The target is a colicin D immunity protein domain-containing protein from Thermoanaerobacterium.

Target sequence: MSNVAMQLIEICRKYVNNNLNINEFIEDFQVLYEQKQDLLTDEEMSLFDDIYMACEYYEQDENIRNEYHLYIGENELRQKVQKLVKKLAA

Starting nanobody binder, numbered sequentially along the chain: QVQLQESGGGLVQPGGSLRLSCAASGFIFGRYRLSWVRQAPGEGREWVSDINPDGGEIFYADSVKGRFTIARDNVKNTLYLLMDSLKSDDTAVYYCARGLPGVPGSDISTFRHWGQGTQVTVSS

Modelled complex:
């Protein structure tokens, strides 16, 4: 994995392990991804872009989530991040 | 960083035309819905138009239908608004904004990334 990819997965691990709350995770992940995505391989970008987009569709307001079906809550975001962490740990 | 930079505004007489551009960087341009939103002096922001990622679905506010054309160039990472038959009511700061596929661009409260705007003034 590239150095940027290792930094992104470490942010994901911190979130999964409850060392970051959801708002801290989203900020740390998206800022790093936005700043350094050009340093990722195409394969890495595809994987981490899925997490970036999940952060974009995260919405804490249940009324808004009920109005737009593509919005997701914390449980779904956490599950997507957990899947990526498990996939890359193998 | 996500960056959106509008240009092409200016002073024009009623009936005139302008072409606005929005240069984008810091994200995968072709994955996002893009919108034009305007703010007239002393007014709230008004959604104008939006275009889906591949350019196949385009929407306009009723106030601009038939006069404005939105387009995107996913090779040059640029969004355009061609404005024809301009009226004094079109005077505003025009912003480009990045939206999400599947979320209506007309709900501007969902936008998290905005350009700085370009002034369009229609003077008679």
């Amino acid at each position: 994995m590239s150095n940027v990819a290792m930094q992104l997965i470490e942010i994901c691990r911190k979130y999964v392990n409850n060392n970051l709350n959801i708002n801290e995770f989203i900020e740390d992940f998206q800022v790093l991804y936005e700043q350094k995505q050009d340093l990722l391989t195409d394969e890495e970008m595809s994987l981490f872009d899925d997490i970036y987009m999940a952060c974009e569709y995260y919405e804490q307001d249940e009324n808004i989530r009920n109005e737009y079906h593509l919005y997701i809550g914390e449980n779904e975001l956490r599950q997507k991040v957990q899947k990526l962490v498990k996939k890359l740990a193998a | 960083q996500v960056q959106l930079q509008e240009s092409g505004g200016g002073l024009v007489q009623p009936g005139g035309s302008l072409r606005l551009s929005c240069a984008a960087s810091g994200f995968i341009f072709g994955r996002y819905r893009l919108s034009w939103v305007r703010q007239a002096p002393g007014e709230g922001r008004e959604w104008v138009s939006d275009i889906n990622p591949d350019g196949g679905e385009i929407f306009y506010a009723d106030s601009v239908k038939g006069r404005f054309t939105i387009a995107r160039d996913n090779v040059k990472n640029t969004l355009y608004l061609l404005m024809d038959s301009l009226k004094s009511d079109d005077t505003a700061v025009y912003y480009c904004a990045r939206g999400l596929p599947g979320v209506p661009g007309s709900d501007i409260s969902t936008f998290r990334h905005w350009g700085q705007g370009t002034q369009v003034t229609v003077s008679s």

All structures and binding changes here are computed predictions, not measurements.

## Trial 1: position 26

What does G26L, in the binder's CDR1 loop, do to predicted binding?

It makes little difference, and the starting design remains the running best. The backbone of G26 hydrogen bonds to target Q37, whereas L26 only grazes target E34. Binder I28 gains packing against target Y33, which may offset the lost bond.

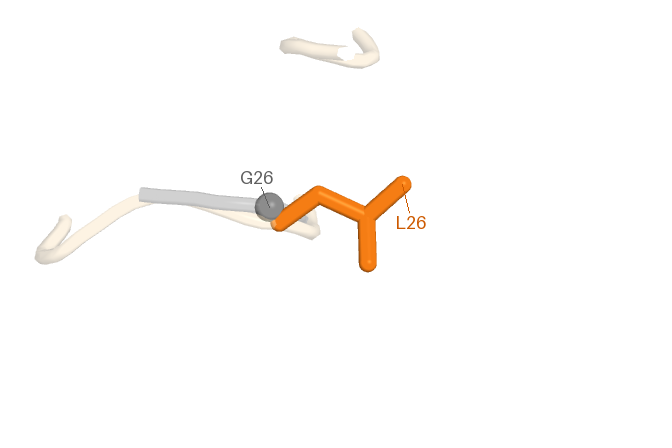
G26L, with the old binder laid onto the new pose and no target residue near enough to draw; close-ups show old side chains in gray, new ones in orange and target residues in blue. In every panel, a dashed line is a polar contact in that particular model; the discussion ignores those that don't recur across predictions.

## Trial 2: position 103

How does V103F, in CDR3, compare with the running best?

It outperforms it in silico and is carried forward. Valine packs only against target Y71, while phenylalanine also reaches Y57, Y68 and L70, suggesting that a broad ring suits this largely aromatic patch. Elsewhere, binder I28 and R31 gain packing and S109 gains a hydrogen bond, although P104 and R112 give up some contact.

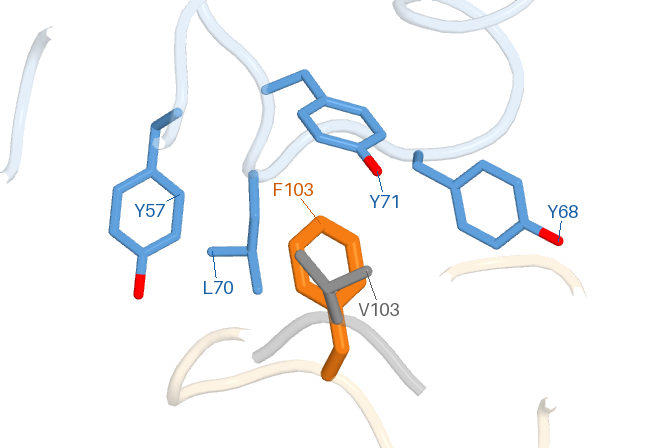
V103F beside target Y57, Y68, L70 and Y71.

## Trial 3: position 110

What happens when T110W puts a large ring into CDR3?

The calculation disfavors it, so T110 stays. Either residue packs against target Y68, so the extra bulk finds no new partner. Meanwhile, binder R31 loses its packing with target M53, which may contribute to the decline.

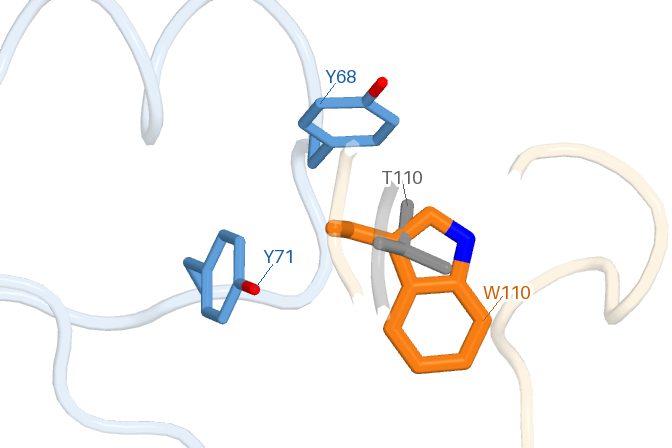
T110W with target Y68 and Y71.

## Trial 4: position 112

How does the CDR3 replacement R112Y fare?

It is predicted to weaken binding greatly and is dropped. R112 forms a salt bridge with target E59, hydrogen bonds to the backbone of target E56 and lies against target Y71. Tyrosine lacks the positive charge for that bridge, a plausible cause, but the variant cannot be placed reliably enough to read its contacts.

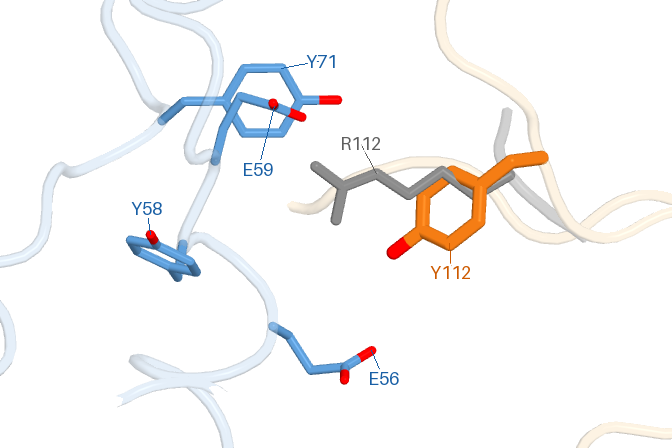
R112Y laid onto the earlier design's pose, with target E56, Y58, E59 and Y71.

## Trial 5: positions 31 and 101

What comes of R31M+P101Y, which alters both CDR1 and CDR3?

The pair underperforms by a wide margin in silico, and neither replacement is kept. In the running best, R31 makes a salt bridge with target D49 and packs against target M53, while the P101 backbone hydrogen bonds to target Y57. The variant has no dependable binding geometry. Losing arginine's charge, losing proline's rigidity or adding tyrosine's bulk could each be responsible.

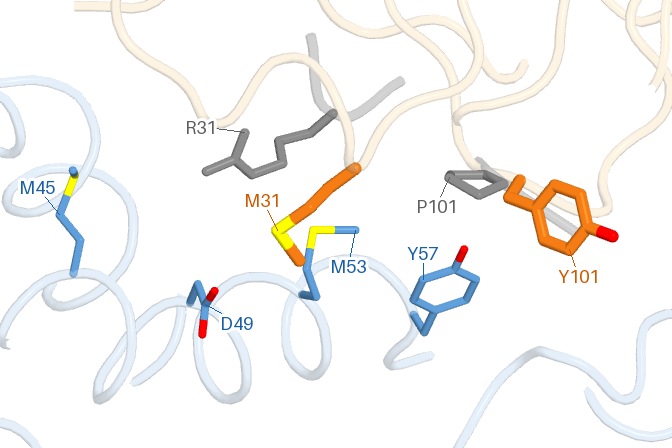
R31M+P101Y with target M45, D49, M53 and Y57.

## Trial 6: positions 31 and 112

Where does R31N+R112I, exchanging an arginine in each of those loops, leave the design?

It is strongly disfavored by the calculation, so both arginines remain. Neutral asparagine and isoleucine cannot reproduce the salt bridges to target D49 and E59. That may explain the result, but the variant's placement is uncertain and the two effects cannot be separated.

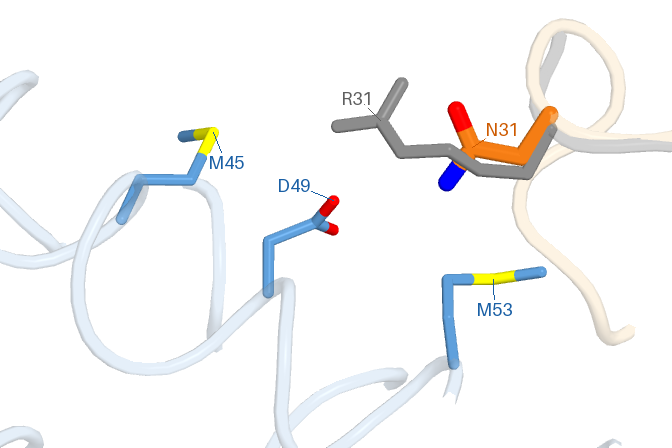
R31N laid onto the earlier design's pose, with target M45, D49 and M53.

## Trial 7: positions 104 and 109

What is the effect of P104V+S109R, both in CDR3?

The pair is predicted to strengthen binding and joins the running best. R109 keeps the hydrogen bond that serine makes to target Y68, and its longer, positive side chain adds a salt bridge with target E67. Position 104 has no persistent target contact before or after. Binder I28 also gains packing with target E34, and R112 regains a hydrogen bond to the backbone of target Y58. The salt bridge is an appealing explanation, but neither replacement is tested alone.

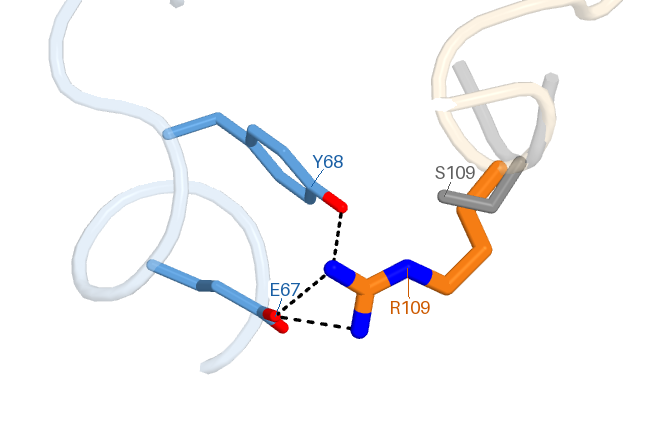
S109R with target E67 and Y68.

## Trial 8: position 28

How does the design respond to I28F in CDR1?

It underperforms in silico, and isoleucine is retained. I28 nestles against target Y33, E34 and Y52, whereas F28 merely brushes target Q37 and D49. Nearby, binder R31 loses its packing with target M53, and binder Y32 its hydrogen bond to target Y52. The rigid ring probably fits poorly here and unsettles the loop.

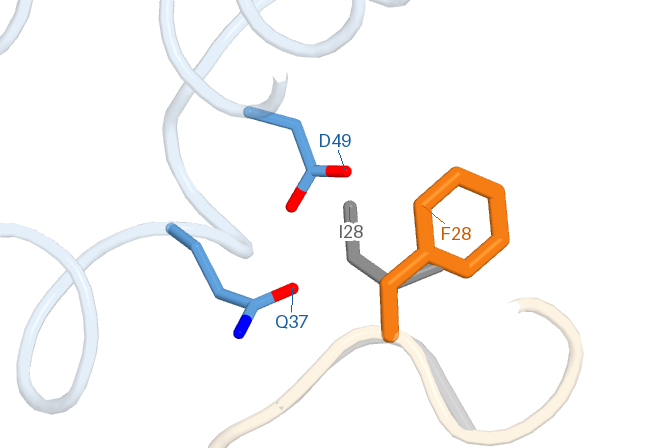
I28F with target Q37 and D49, the old binder laid onto the new pose.

## Trial 9: positions 32 and 112

What does the calculation make of Y32S+R112I, in CDR1 and CDR3?

It heavily disfavors the pair, which is discarded. Y32 hydrogen bonds to target Y52 and E56 and packs against the latter, but the short serine holds no lasting contact. I112 only skims target E56 and Y71, without arginine's hydrogen bonds or its salt bridge to target E59. Both losses may contribute.

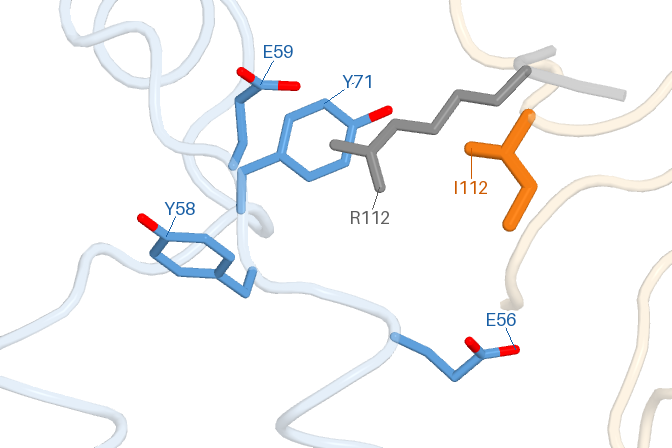
R112I with target E56, Y58, E59 and Y71.

## Trial 10: position 112

What follows from R112A alone?

Predicted binding weakens, so R112 stays. Alanine gives up the salt bridge to target E59, the hydrogen bonds to the target backbone at E56 and Y58, and the bonding and packing with target Y71. CDR1 shifts too, with I28 moving onto target M45 and D49 and R31 gaining a salt bridge to target D50. Together with R112Y, this suggests that the site needs arginine's combination of reach, charge and hydrogen bond donors.

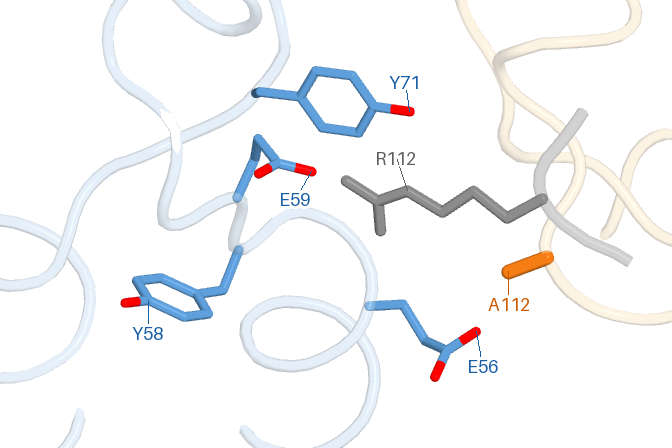
R112A with target E56, Y58, E59 and Y71.

## Trial 11: position 32

How does Y32F, which removes a hydroxyl from CDR1, turn out?

The calculation favors it, and it becomes part of the running best. Tyrosine's hydrogen bonds to target Y52 and E56 disappear, but the ring now packs against Y52 and M53 as well as E56. The backbone of binder I28 also picks up a hydrogen bond to target Y52. Ring packing appears to matter more here than the hydroxyl, perhaps because Y52 finds another polar partner.

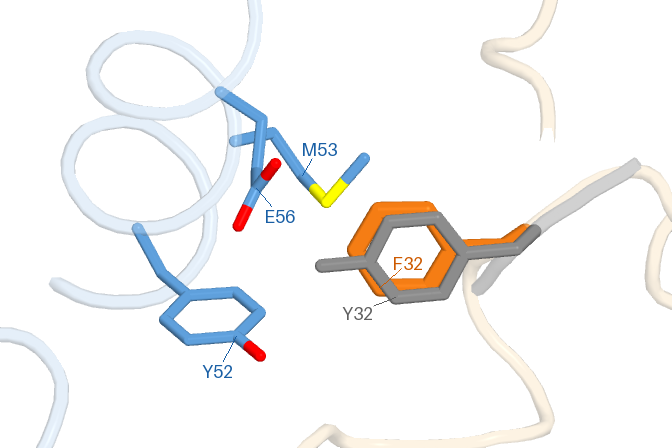
Y32F with target Y52, M53 and E56.

## Trial 12: position 100

Does L100M, in CDR3, change predicted binding?

Yes, it is predicted to weaken binding and is not kept. Leucine and methionine both pack against target E56 and Y57, so the contacts do not explain the difference.

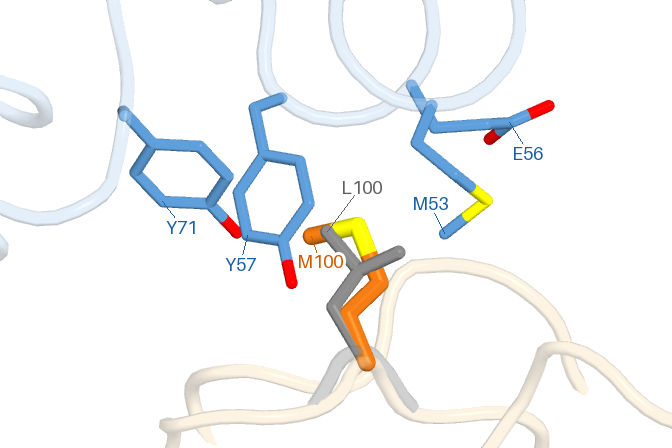
L100M with target M53, E56, Y57 and Y71.

## Trial 13: position 100

And what of L100I, which swaps leucine for its isomer?

This variant underperforms in silico, leaving L100 in place. Its target partners are again E56 and Y57 and offer no explanation. Since both flexible methionine and differently branched isoleucine fall short, leucine's exact shape may matter.

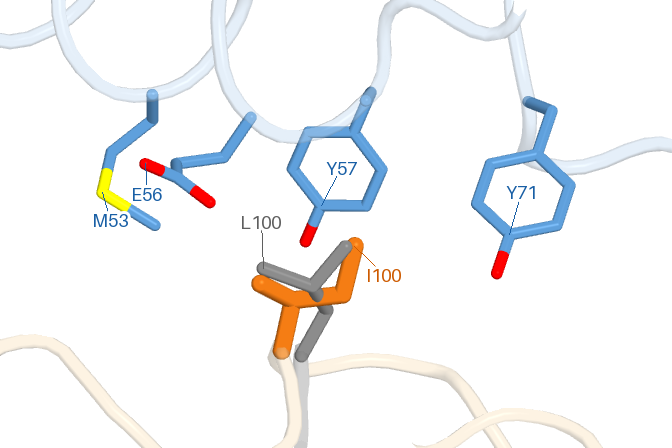
L100I with target M53, E56, Y57 and Y71.

## Trial 14: positions 28 and 103

How does I28V+F103V, placing valine in both CDR1 and CDR3, compare?

It is predicted to weaken binding sharply, and the running best stands. V28 loses isoleucine's packing with target Y33, E34 and Y52 and has only a glancing contact with Q37. V103 still meets target Y68 and Y71 but misses Y57 and L70. New hydrogen bonds from binder V2 and R98 apparently do not compensate, although this trial cannot apportion the loss between the replacements.

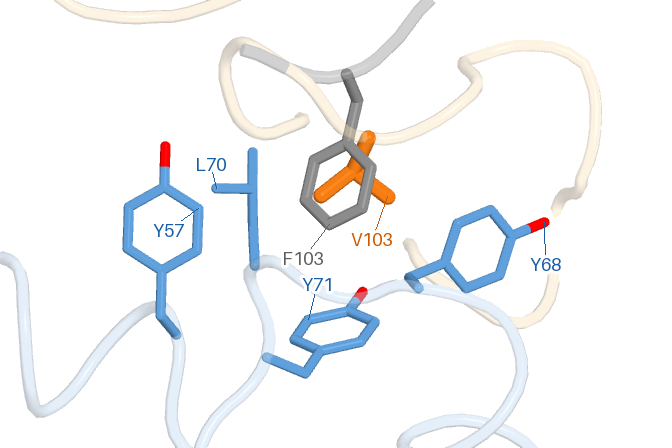
F103V in the double variant, with target Y57, Y68, L70 and Y71.

## Trial 15: position 103

What does F103V do by itself?

It greatly underperforms the running best in silico, so F103 is retained. Valine keeps only target Y71, letting go of Y57, Y68 and L70, and binder I28 also loses some contacts. This reversal alone is enough for a large decline, supporting the idea that the ring anchors CDR3. The effect of I28V alone remains unknown.

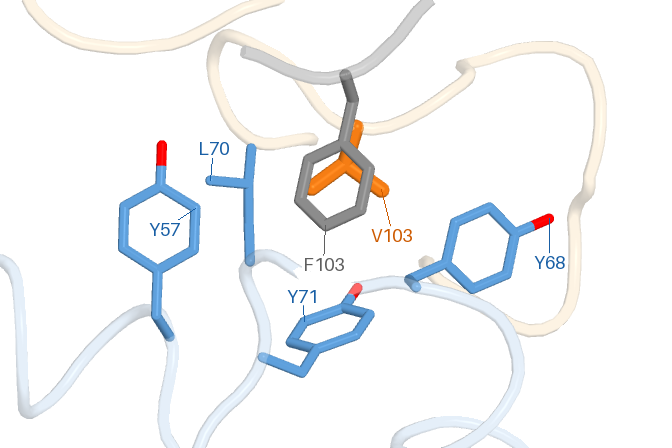
F103V with target Y57, Y68, L70 and Y71.

## Trial 16: position 26

What results when G26K adds a positive charge to CDR1?

Predicted binding is about the same, and G26 stays. Like glycine, lysine makes only slight contact with target E34 and forms no salt bridge. Binder T110 gains a backbone hydrogen bond to target Y71, with no evident benefit.

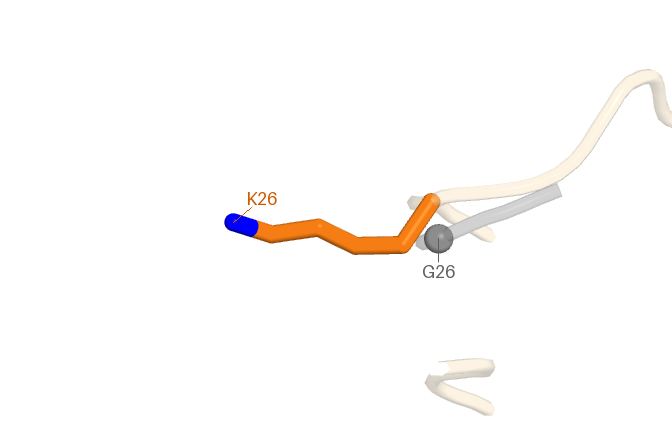
G26K, with no target residue near enough to draw.

## What the predictions favor

The overall best design carries Y32F+V103F+P104V+S109R and far outperforms the start in silico.

Final sequence: QVQLQESGGGLVQPGGSLRLSCAASGFIFGRFRLSWVRQAPGEGREWVSDINPDGGEIFYADSVKGRFTIARDNVKNTLYLLMDSLKSDDTAVYYCARGLPGFVGSDIRTFRHWGQGTQVTVSS

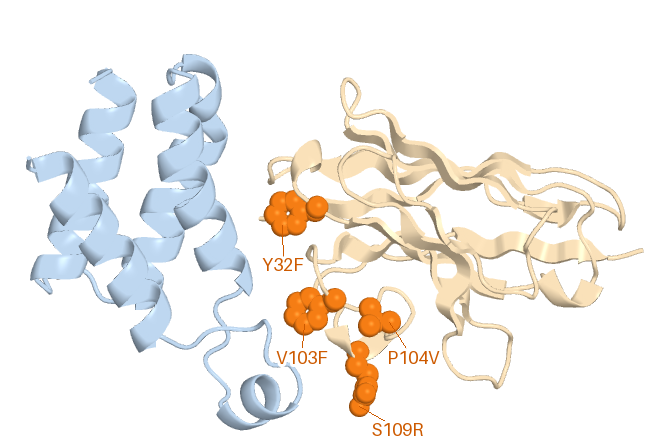
The whole final complex, with the target in pale blue, the binder in pale orange and side chains that differ from the start as orange spheres.

The predictions favor a binder that meets the target's tyrosine-rich surface with well-fitted hydrophobic side chains. Phenylalanine at 103 spans target Y57, Y68, L70 and Y71, and phenylalanine at 32 covers target Y52, M53 and E56. Isoleucine at 28 and leucine at 100 are preferred to the alternatives tried. The P101 backbone bonds to target Y57, while binder D107 and T110 contact target Y68.

They also favor arginines facing the target's acidic residues: binder R31, R98, R109 and R112 pair with target D49, E56, E67 and E59, respectively. The evidence is firmest for R112, since positions 31 and 109 change only alongside others and R98 is never varied.

By these calculations, the changes to avoid are replacing R112, shrinking F103 to valine, putting phenylalanine at 28 or tryptophan at 110, and exchanging L100 even for methionine or isoleucine. Position 26 tolerates leucine or lysine but gains nothing from either.